One tyrosine, set on a helix among charged and small nonpolar neighbours, is the only aromatic side chain at this binding site. It belongs to a bacterial helix-turn-helix transcriptional regulator, the target of an 82-residue minibinder. Nothing here is measured in a lab: the structures are predicted, and each effect is judged from the computed interface.

Target sequence: MSLNKFGEFVSERRKEKKISLRKMAELLDLSPAYWSDIEKGRRNPPNINKLQEIANILDLSHDELDEMIDMASEDRDEIPMNLPDYIKENNLARTALRKARKMDEVEGKSGVTEKAWKDFIKALEEEE

Starting binder: SPPPSSLFDIIMRLLFGGNGSNGDRRRRDELRRRRDRRDEAEQELYRRATELVPGLDEDDDDFDSETIRRQLSDEEFERLLS

The predicted pose of the binder on its target:
């Protein structure tokens, strides 16, 4: 049910593009049975490299790719797989996260850091 | 305390890698590597199993690993596992 959001998402998109099970598996260099088990939720979602290949095959928008990565990462009990590299390479992001963590430790998970994150997101949206 | 799987807790664990201990980070990384190795081994098993059963309709949306398993004798299946 909710435990197979990734499999249902990719299966629906594959069928909408009229890509057969065999063709999808071929494009991903996976066996059709293995890919079918992924779509049915019997196997864990693949890693980030395969997720990018899936997004290319399914012609996903940037927002759809982010959504798919979130679903796959949740099933694997990981943070979204595209964030670690960004954080690793972005000193300001790391600094902001450390400061937010310290603030939460002193004041608890109250509204202070939540408001700051919302203001940041809003500012980014307005600069577009 | 917040739920163990909250996104914030997961991010902090990855960034600060066992702000609790290095042993916890190494244990988590090893479990992930074991899962990845298992998944790779199982993908190869699926490929080998498919080769043993000619005439499978791999374009059928109901096709899956159980379709293959039903076509294998117990002896063939055990050979795959060896």
């Amino acid at each position: 049910m909710s435990l197979n959001k990734f499999g249902e998402f990719v299966s629906e998109r594959r069928k909408e593009k009229k890509i057969s099970l065999r063709k999808m598996a071929e494009l991903l260099d996976l066996s059709p049975a293995y890919w079918s088990d992924i779509e049915k939720g019997r196997r864990n979602p693949p890693n980030i490299n395969k997720l990018q290949e899936i997004a290319n095959i399914l012609d996903l928008s940037h927002d759809e790719l982010d959504e798919m990565i979130d679903m796959a990462s949740e099933d694997r009990d990981e943070i979204p797989m595209n964030l670690p590299d960004y954080i690793k390479e972005n000193n300001l992001a790391r600094t902001a996260l450390r400061k937010a963590r310290k603030m939460d430790e002193v004041e608890g998970k109250s509204g202070v850091t939540e408001k700051a994150w919302k203001d940041f997101i809003k500012a980014l949206e307005e600069e577009e | 305390s917040p739920p163990p799987s909250s996104l914030f807790d997961i991010i902090m664990r990855l960034l600060f890698g066992g702000n609790g201990s290095n042993g916890d980070r190494r244990r988590r990384d090893e479990l992930r590597r074991r899962r990845d190795r298992r998944d790779e081994a199982e993908q190869e098993l699926y490929r080998r199993a498919t080769e043993l059963v000619p005439g499978l309709d791999e374009d059928d949306d109901d096709f899956d690993s159980e379709t293959i398993r039903r076509q294998l004798s117990d002896e063939e299946f055990e050979r795959l596992l060896s």

That tyrosine is the target's Y34, and the binder's Q43 and Y46, on helix 2, start out against it. Binder helix 1 lays nonpolar side chains on the target's I79, I87 and L97, while an acidic binder loop faces the target's R14, K15, R22 and K40. Each variant is built on the best design so far and compared with it. Swaps always refer to binder residues.

## Variant 1: R25->Y

R25, on helix 2, has no steady contact with the target. Replacing it with tyrosine leaves predicted affinity about the same. The ring finds no partner either, which probably explains the indifference, and the starting design stays.

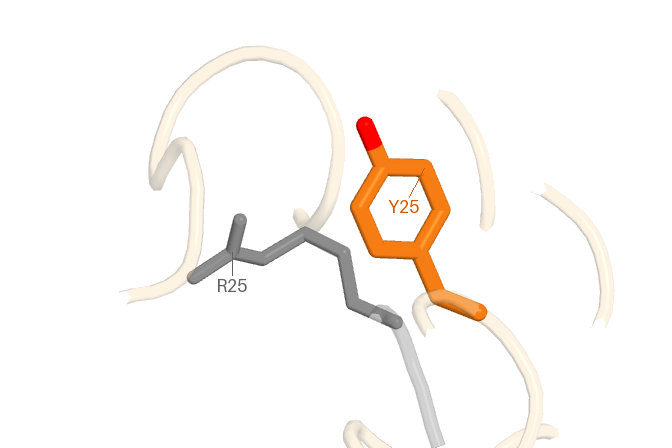
R25->Y, with no target residue near enough to draw; close-ups show the old side chain in gray, the new one in orange and target residues in blue. Each close-up shows one of several predicted models, with close polar atoms joined by dashes; some don't hold up in repeat predictions, and the text doesn't count them.

## Variant 2: F8->K, T50->S, D61->E

F8 on helix 1 grazes the target's D104, T50 on helix 2 has no steady partner, and D61 in the loop forms salt bridges with the target's R14 and K15.

Together the swaps give a predicted gain, and all three are carried forward. E61 keeps both bridges, packs against the target's K15 and adds a backbone hydrogen bond to its K40, though it also nears the like charge of the target's E39. K8 and S50 contribute little direct contact. Glutamate's extra reach is a plausible cause, but it is not isolated.

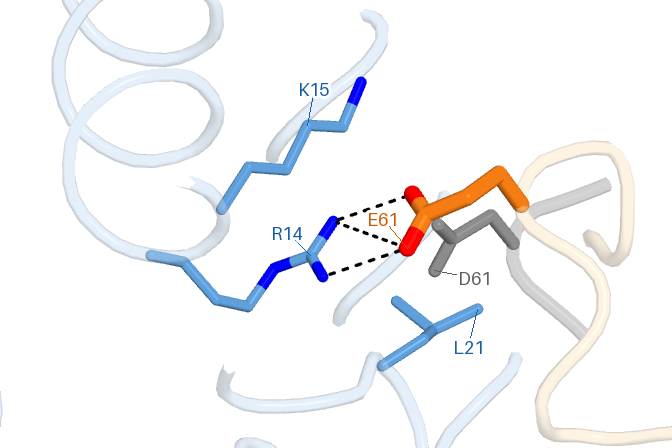
D61->E beside the target's R14, K15 and L21.

## Variant 3: S1->N, M12->F, E61->Q

S1 makes no lasting contact, M12 on helix 1 rests against the target's R101, and E61 pairs with the target's R14 and K15.

The result is a large predicted loss, with no reliable placement of the binder. Neutral glutamine cannot form the two salt bridges, and a rigid ring may fit poorly where flexible methionine lay. Either could be responsible.

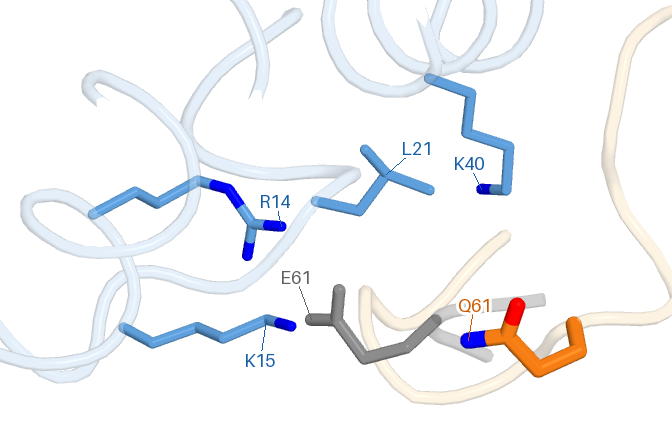
E61->Q overlaid on the earlier pose, with the target's R14, K15, L21 and K40.

## Variant 4: D36->N, S65->D, E66->K

D36 on helix 2 just brushes the target's N47. On helix 3, S65 hydrogen bonds to the target's D37 through both backbone and side chain, while E66 has no steady partner.

This combination is expected to reduce affinity sharply, and the binder's position becomes uncertain. Aspartate at 65 would put a negative charge beside the target's acidic D37, a likely penalty, although the other swaps may contribute.

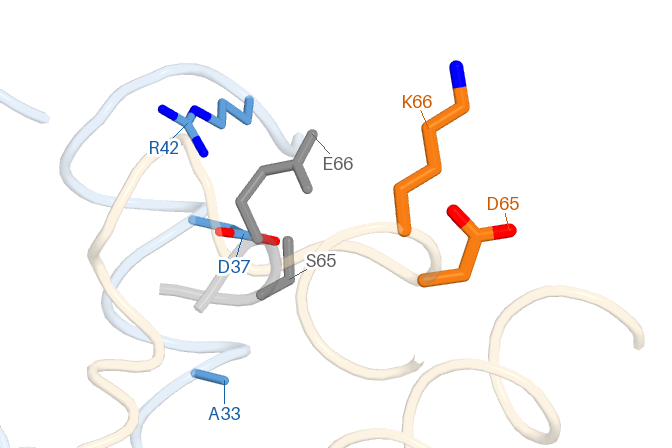
S65->D and E66->K overlaid on the earlier pose, near the target's A33, D37 and R42.

## Variant 5: Q43->N

Q43, on helix 2, lies against the target's L30 and Y34. Shortening it by one carbon is expected to enhance affinity, and this becomes the best design so far.

The pose shifts. N43 retains both packing contacts and now hydrogen bonds to the backbone and side chain of the target's S31, while the binder's F63 gives up a backbone bond to the target's K40. The shorter side chain seems to hold its amide at a better distance from the serine.

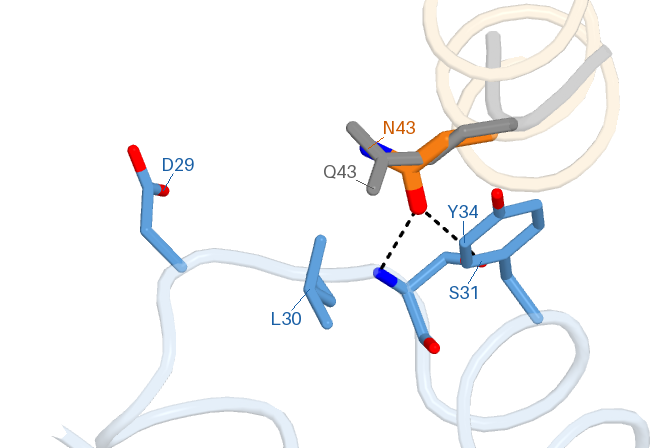
Q43->N among the target's D29, L30, S31 and Y34.

## Variant 6: F16->K, Y46->D, D60->Q

In the current pose F16 on helix 1 has no steady contact, Y46 on helix 2 sits against the target's A33, and D60 in the loop skims the target's L21.

A large predicted loss follows, and no dependable complex emerges. Two aromatic rings give way to charges at once. Aspartate at 46 would cover the target's alanine poorly and lie near its acidic D37, but the effects cannot be separated here.

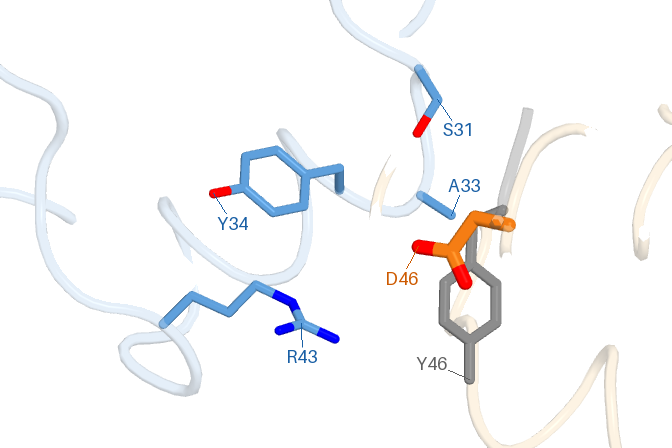
Y46->D overlaid on the earlier pose, with the target's S31, A33, Y34 and R43.

## Variant 7: D39->L, E42->Y, D62->Q

On helix 2, D39 lightly touches the target's Y34, and E42 packs and forms a salt bridge with the target's R43. The loop's D62 grazes the target's K40.

Predicted affinity falls steeply, leaving the binding pose unresolved. All three swaps remove negative charge facing a site rich in arginine and lysine. Losing the E42 bridge is one reasonable suspect.

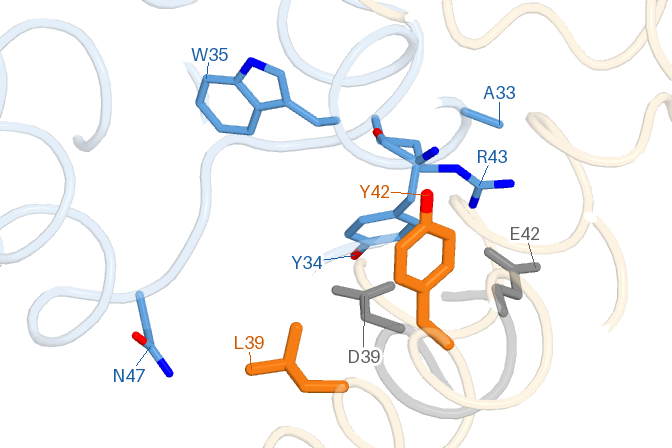
E42->Y and D39->L overlaid on the earlier pose, near the target's Y34, W35, R43 and N47.

## Variant 8: D39->E

D39, with its slight touch on the target's Y34, is lengthened while keeping its charge. The prediction is essentially unchanged, so the swap is not kept. E39 does reach the target's R76 to form a salt bridge. Such a pair may gain little over leaving both charges in water.

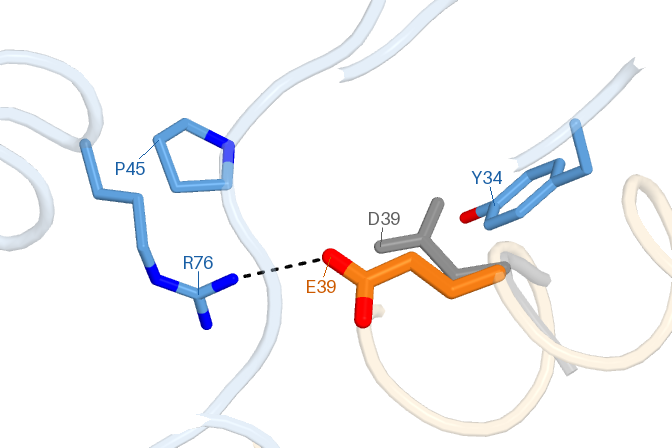
D39->E with the target's Y34, P45 and R76.

## Variant 9: D39->W

The same aspartate at the edge of the target's Y34 now becomes tryptophan. This comes out as a predicted loss.

W39 packs against the target's L30, Y34, I38 and P46 and hydrogen bonds to Y34, but the pose shifts and the binder's E42 stops packing on the target's R43. The added contacts do not explain the loss. Accommodating the bulky ring may cost more than it returns.

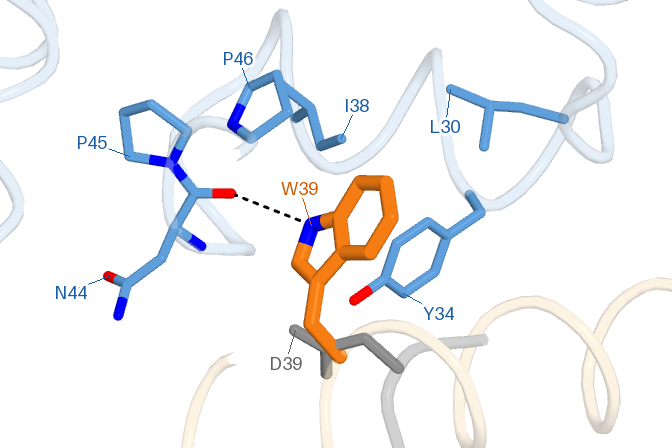
D39->W surrounded by the target's L30, Y34, I38 and P46.

## Variant 10: L7->M, L14->I, N43->Y

On helix 1, L7 has no steady partner and L14 lies on the target's I79. N43 packs against the target's L30 and Y34 and hydrogen bonds to its S31.

The outcome is a large predicted loss, without a trustworthy pose. Tyrosine is probably too big for a spot where asparagine outperforms glutamine, though the milder helix 1 swaps are not tested separately.

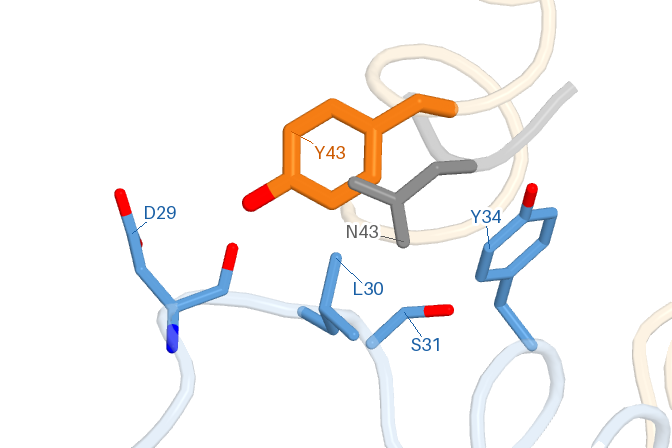
N43->Y overlaid on the earlier pose, with the target's D29, L30, S31 and Y34.

## Variant 11: R28->Y

R28, on helix 2, makes no steady contact with the target. Tyrosine here brings a large predicted gain and is carried forward.

Y28 packs against the target's P84 and K88. The pose shifts, and helix 1 picks up contacts too: K8 forms a salt bridge with the target's D77, and I11 meets the target's I79. A flat ring suits the nonpolar faces of proline and the lysine stem, so it likely anchors this end of the interface.

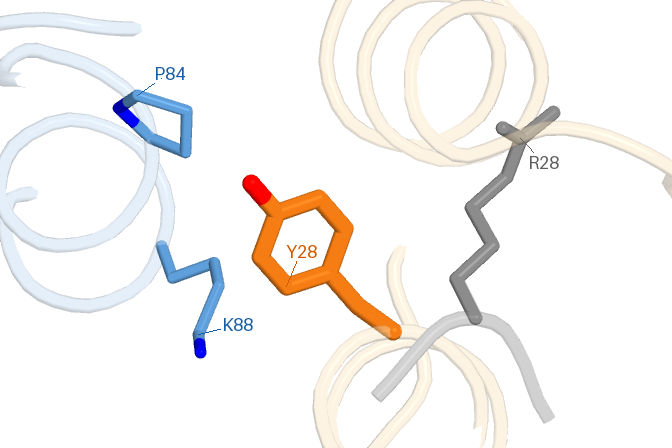
R28->Y beside the target's P84 and K88, with the old binder laid onto the new pose.

## Variant 12: L7->V, E42->Q, E58->Y

L7 now grazes the target's E78. E42 packs on the target's Y34 and bridges to its R43, and the loop's E58 lies against the target's R22 and P32.

These swaps are expected to reduce affinity, and they are dropped. V7 makes only a glancing contact. Q42 trades the salt bridge for a hydrogen bond, and Y58 keeps the same partners while the binder's D59 stops packing on the target's R22. Removing acids beside two target arginines may account for the loss.

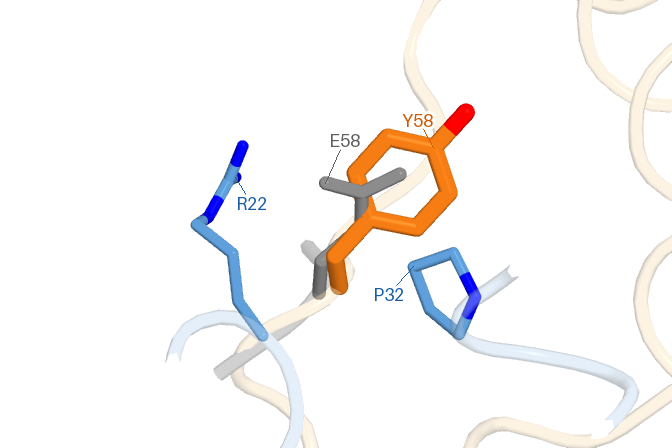
E58->Y against the target's R22 and P32.

## Variant 13: R25->Y

In the shifted pose, R25 packs on the target's K88 and hydrogen bonds to its backbone, close to the like charge of the target's R94. Tyrosine makes no appreciable difference to the prediction and is not kept. It preserves the packing but loses both the hydrogen bond and the repulsion, which may cancel.

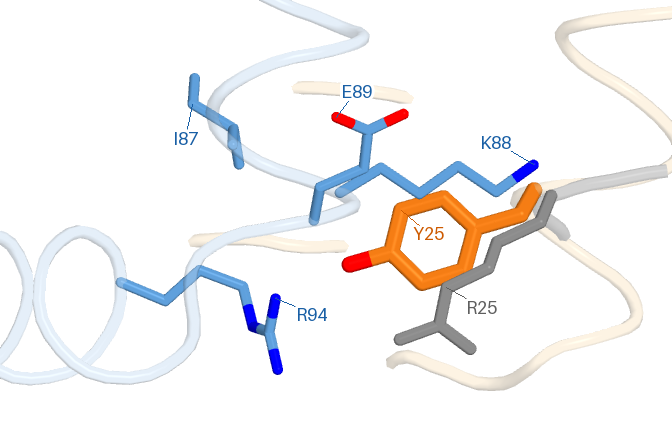
R25->Y near the target's I87, K88, E89 and R94.

## Variant 14: D39->E

D39 now hydrogen bonds through its backbone to the target's Y34. With glutamate, predicted affinity holds level, and the best design so far stands. E39 keeps that bond and bridges to the target's R76, while the binder's D36 loses a hydrogen bond to the target's N47, perhaps an even trade.

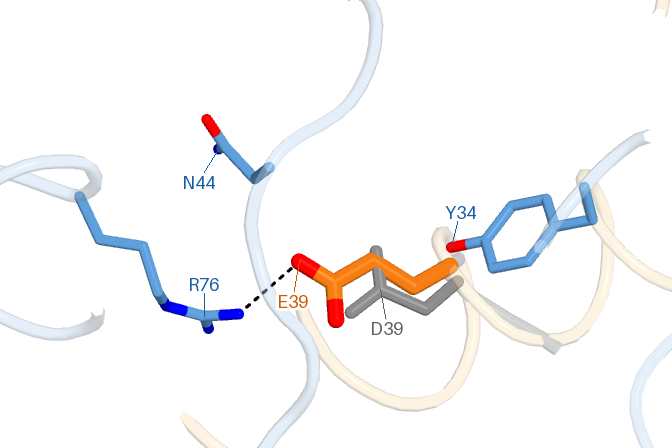
D39->E with the target's Y34, N44 and R76.

## Variant 15: Y28->I, E58->K, F63->Y

Y28 rests on the target's P84 and K88. In the loop, E58 lies against the target's R22 and P32, and F63 against its L21, P32 and A33.

The three together produce a large predicted loss. K58 and Y63 retain their contacts, but I28 has no steady partner and the binder's K8 loses its bridge to the target's D77. Isoleucine probably cannot span the gap the ring filled, though a lysine beside the target's R22 could also hurt.

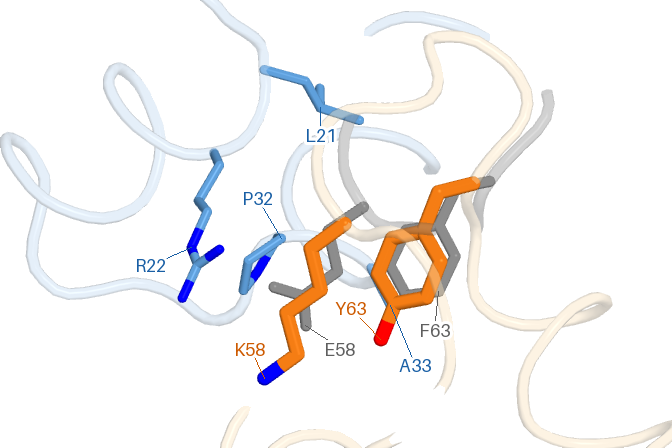
F63->Y and E58->K with the target's L21, R22, P32 and A33.

## Variant 16: I11->F, R25->Y, D39->E

I11 on helix 1 packs against the target's I79 and P84. R25 contacts the target's K88, and D39 makes its backbone bond to the target's Y34.

This set is expected to enhance affinity, and all three swaps are kept. F11 extends across the target's I79, P84, I87 and K88, Y25 packs on that same lysine, and E39 bridges to the target's R76. Since the latter two swaps each change little alone, fuller coverage by F11 is the likeliest cause, although they may act together.

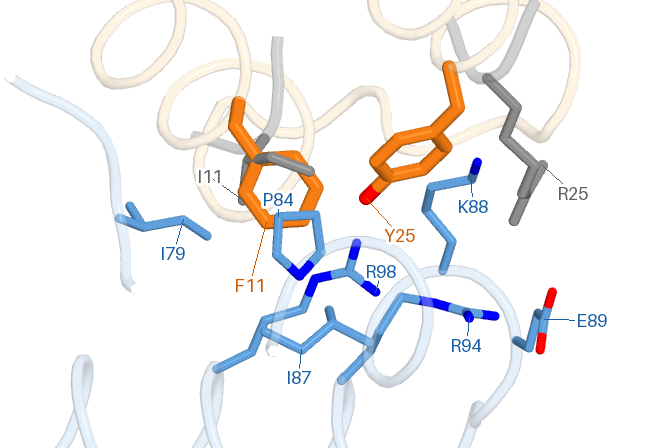
I11->F and R25->Y with the target's I79, P84, I87, K88 and R94.

## Variant 17: Y46->K

Y46 now only brushes the target's S31, A33 and R43. Lysine in its place gives a large predicted loss, and the binder no longer settles into a credible pose.

Such light contacts do not explain so large an effect. Because the variant carrying aspartate here also loses heavily, the ring itself may matter, perhaps by shielding the surface or supporting the binder's fold.

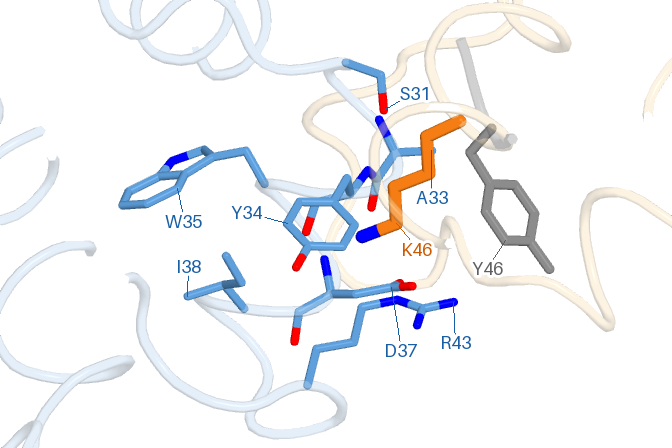
Y46->K overlaid on the earlier pose, near the target's S31, A33, Y34, D37 and R43.

## Variant 18: D59->N

D59, in the loop, hydrogen bonds to the target's S20 and both packs and forms a salt bridge with its R22. The neutral amide is predicted to bind about equally well and is not adopted.

N59 keeps the bond to the target's S20 and adds one to the R22 backbone. The binder's E58 takes over the salt bridge, apparently compensating for the missing charge.

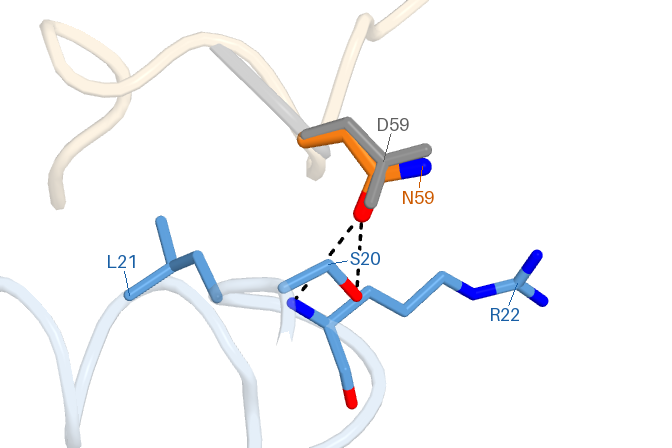
D59->N beside the target's S20, L21 and R22.

## Variant 19: Y28->R

Y28, packed against the target's P84, returns to its original arginine. The reversal is expected to reduce affinity greatly and is discarded.

R28 finds no steady partner, and the binder's S6, L7 and K8 lose contacts with the target's D77 and E78. This supports the idea that the ring also helps hold helix 1 in place.

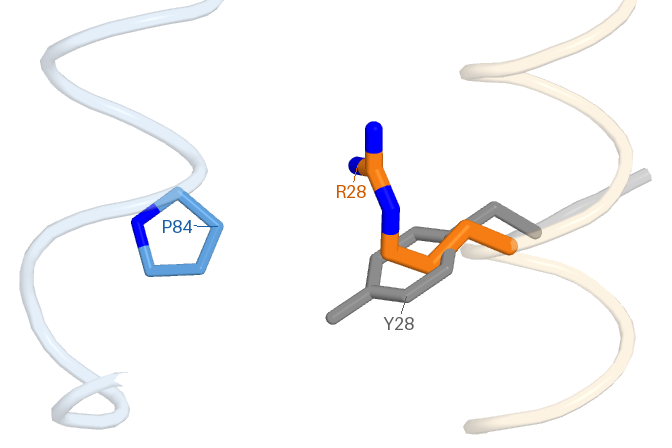
Y28->R next to the target's P84.

## What the predictions favor

The best design overall is variant 16, a large predicted gain over the start with a confidently modelled interface. It carries F8->K, I11->F, R25->Y, R28->Y, D39->E, Q43->N, T50->S and D61->E.

Final binder: SPPPSSLKDIFMRLLFGGNGSNGDYRRYDELRRRRDRREEAENELYRRASELVPGLDEDDEDFDSETIRRQLSDEEFERLLS

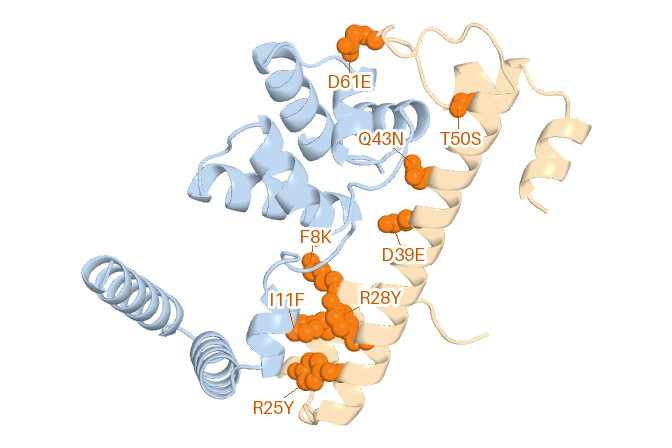
The whole final complex, with the target in pale blue, the binder in pale orange and side chains that differ from the start as orange spheres.

The predictions favor aromatic cover for the target's I79, P84, I87 and K88. Tyrosine at binder position 28 has the clearest support, with phenylalanine at 11 a probable help. Near the target's S31 and Y34, they favor a short amide at binder position 43 and retaining the tyrosine at 46.

Acids at binder positions 42 and 61 pair with the target's R43 and with its R14 and K15, and serine at 65 suits the target's D37, though these positions are tested only in combinations. The binder's F63 stays packed on the target's L21, P32 and A33. Binder position 25 accepts arginine or tyrosine, 39 either acid, and 59 aspartate or asparagine.

The predictions argue against arginine at binder position 28, lysine at 46 and tryptophan at 39. Less certainly, they also disfavor isoleucine at 28, a bulky ring at 43, an acid at 46 or 65, and removing several acids at once from the face that meets the target's arginines and lysines.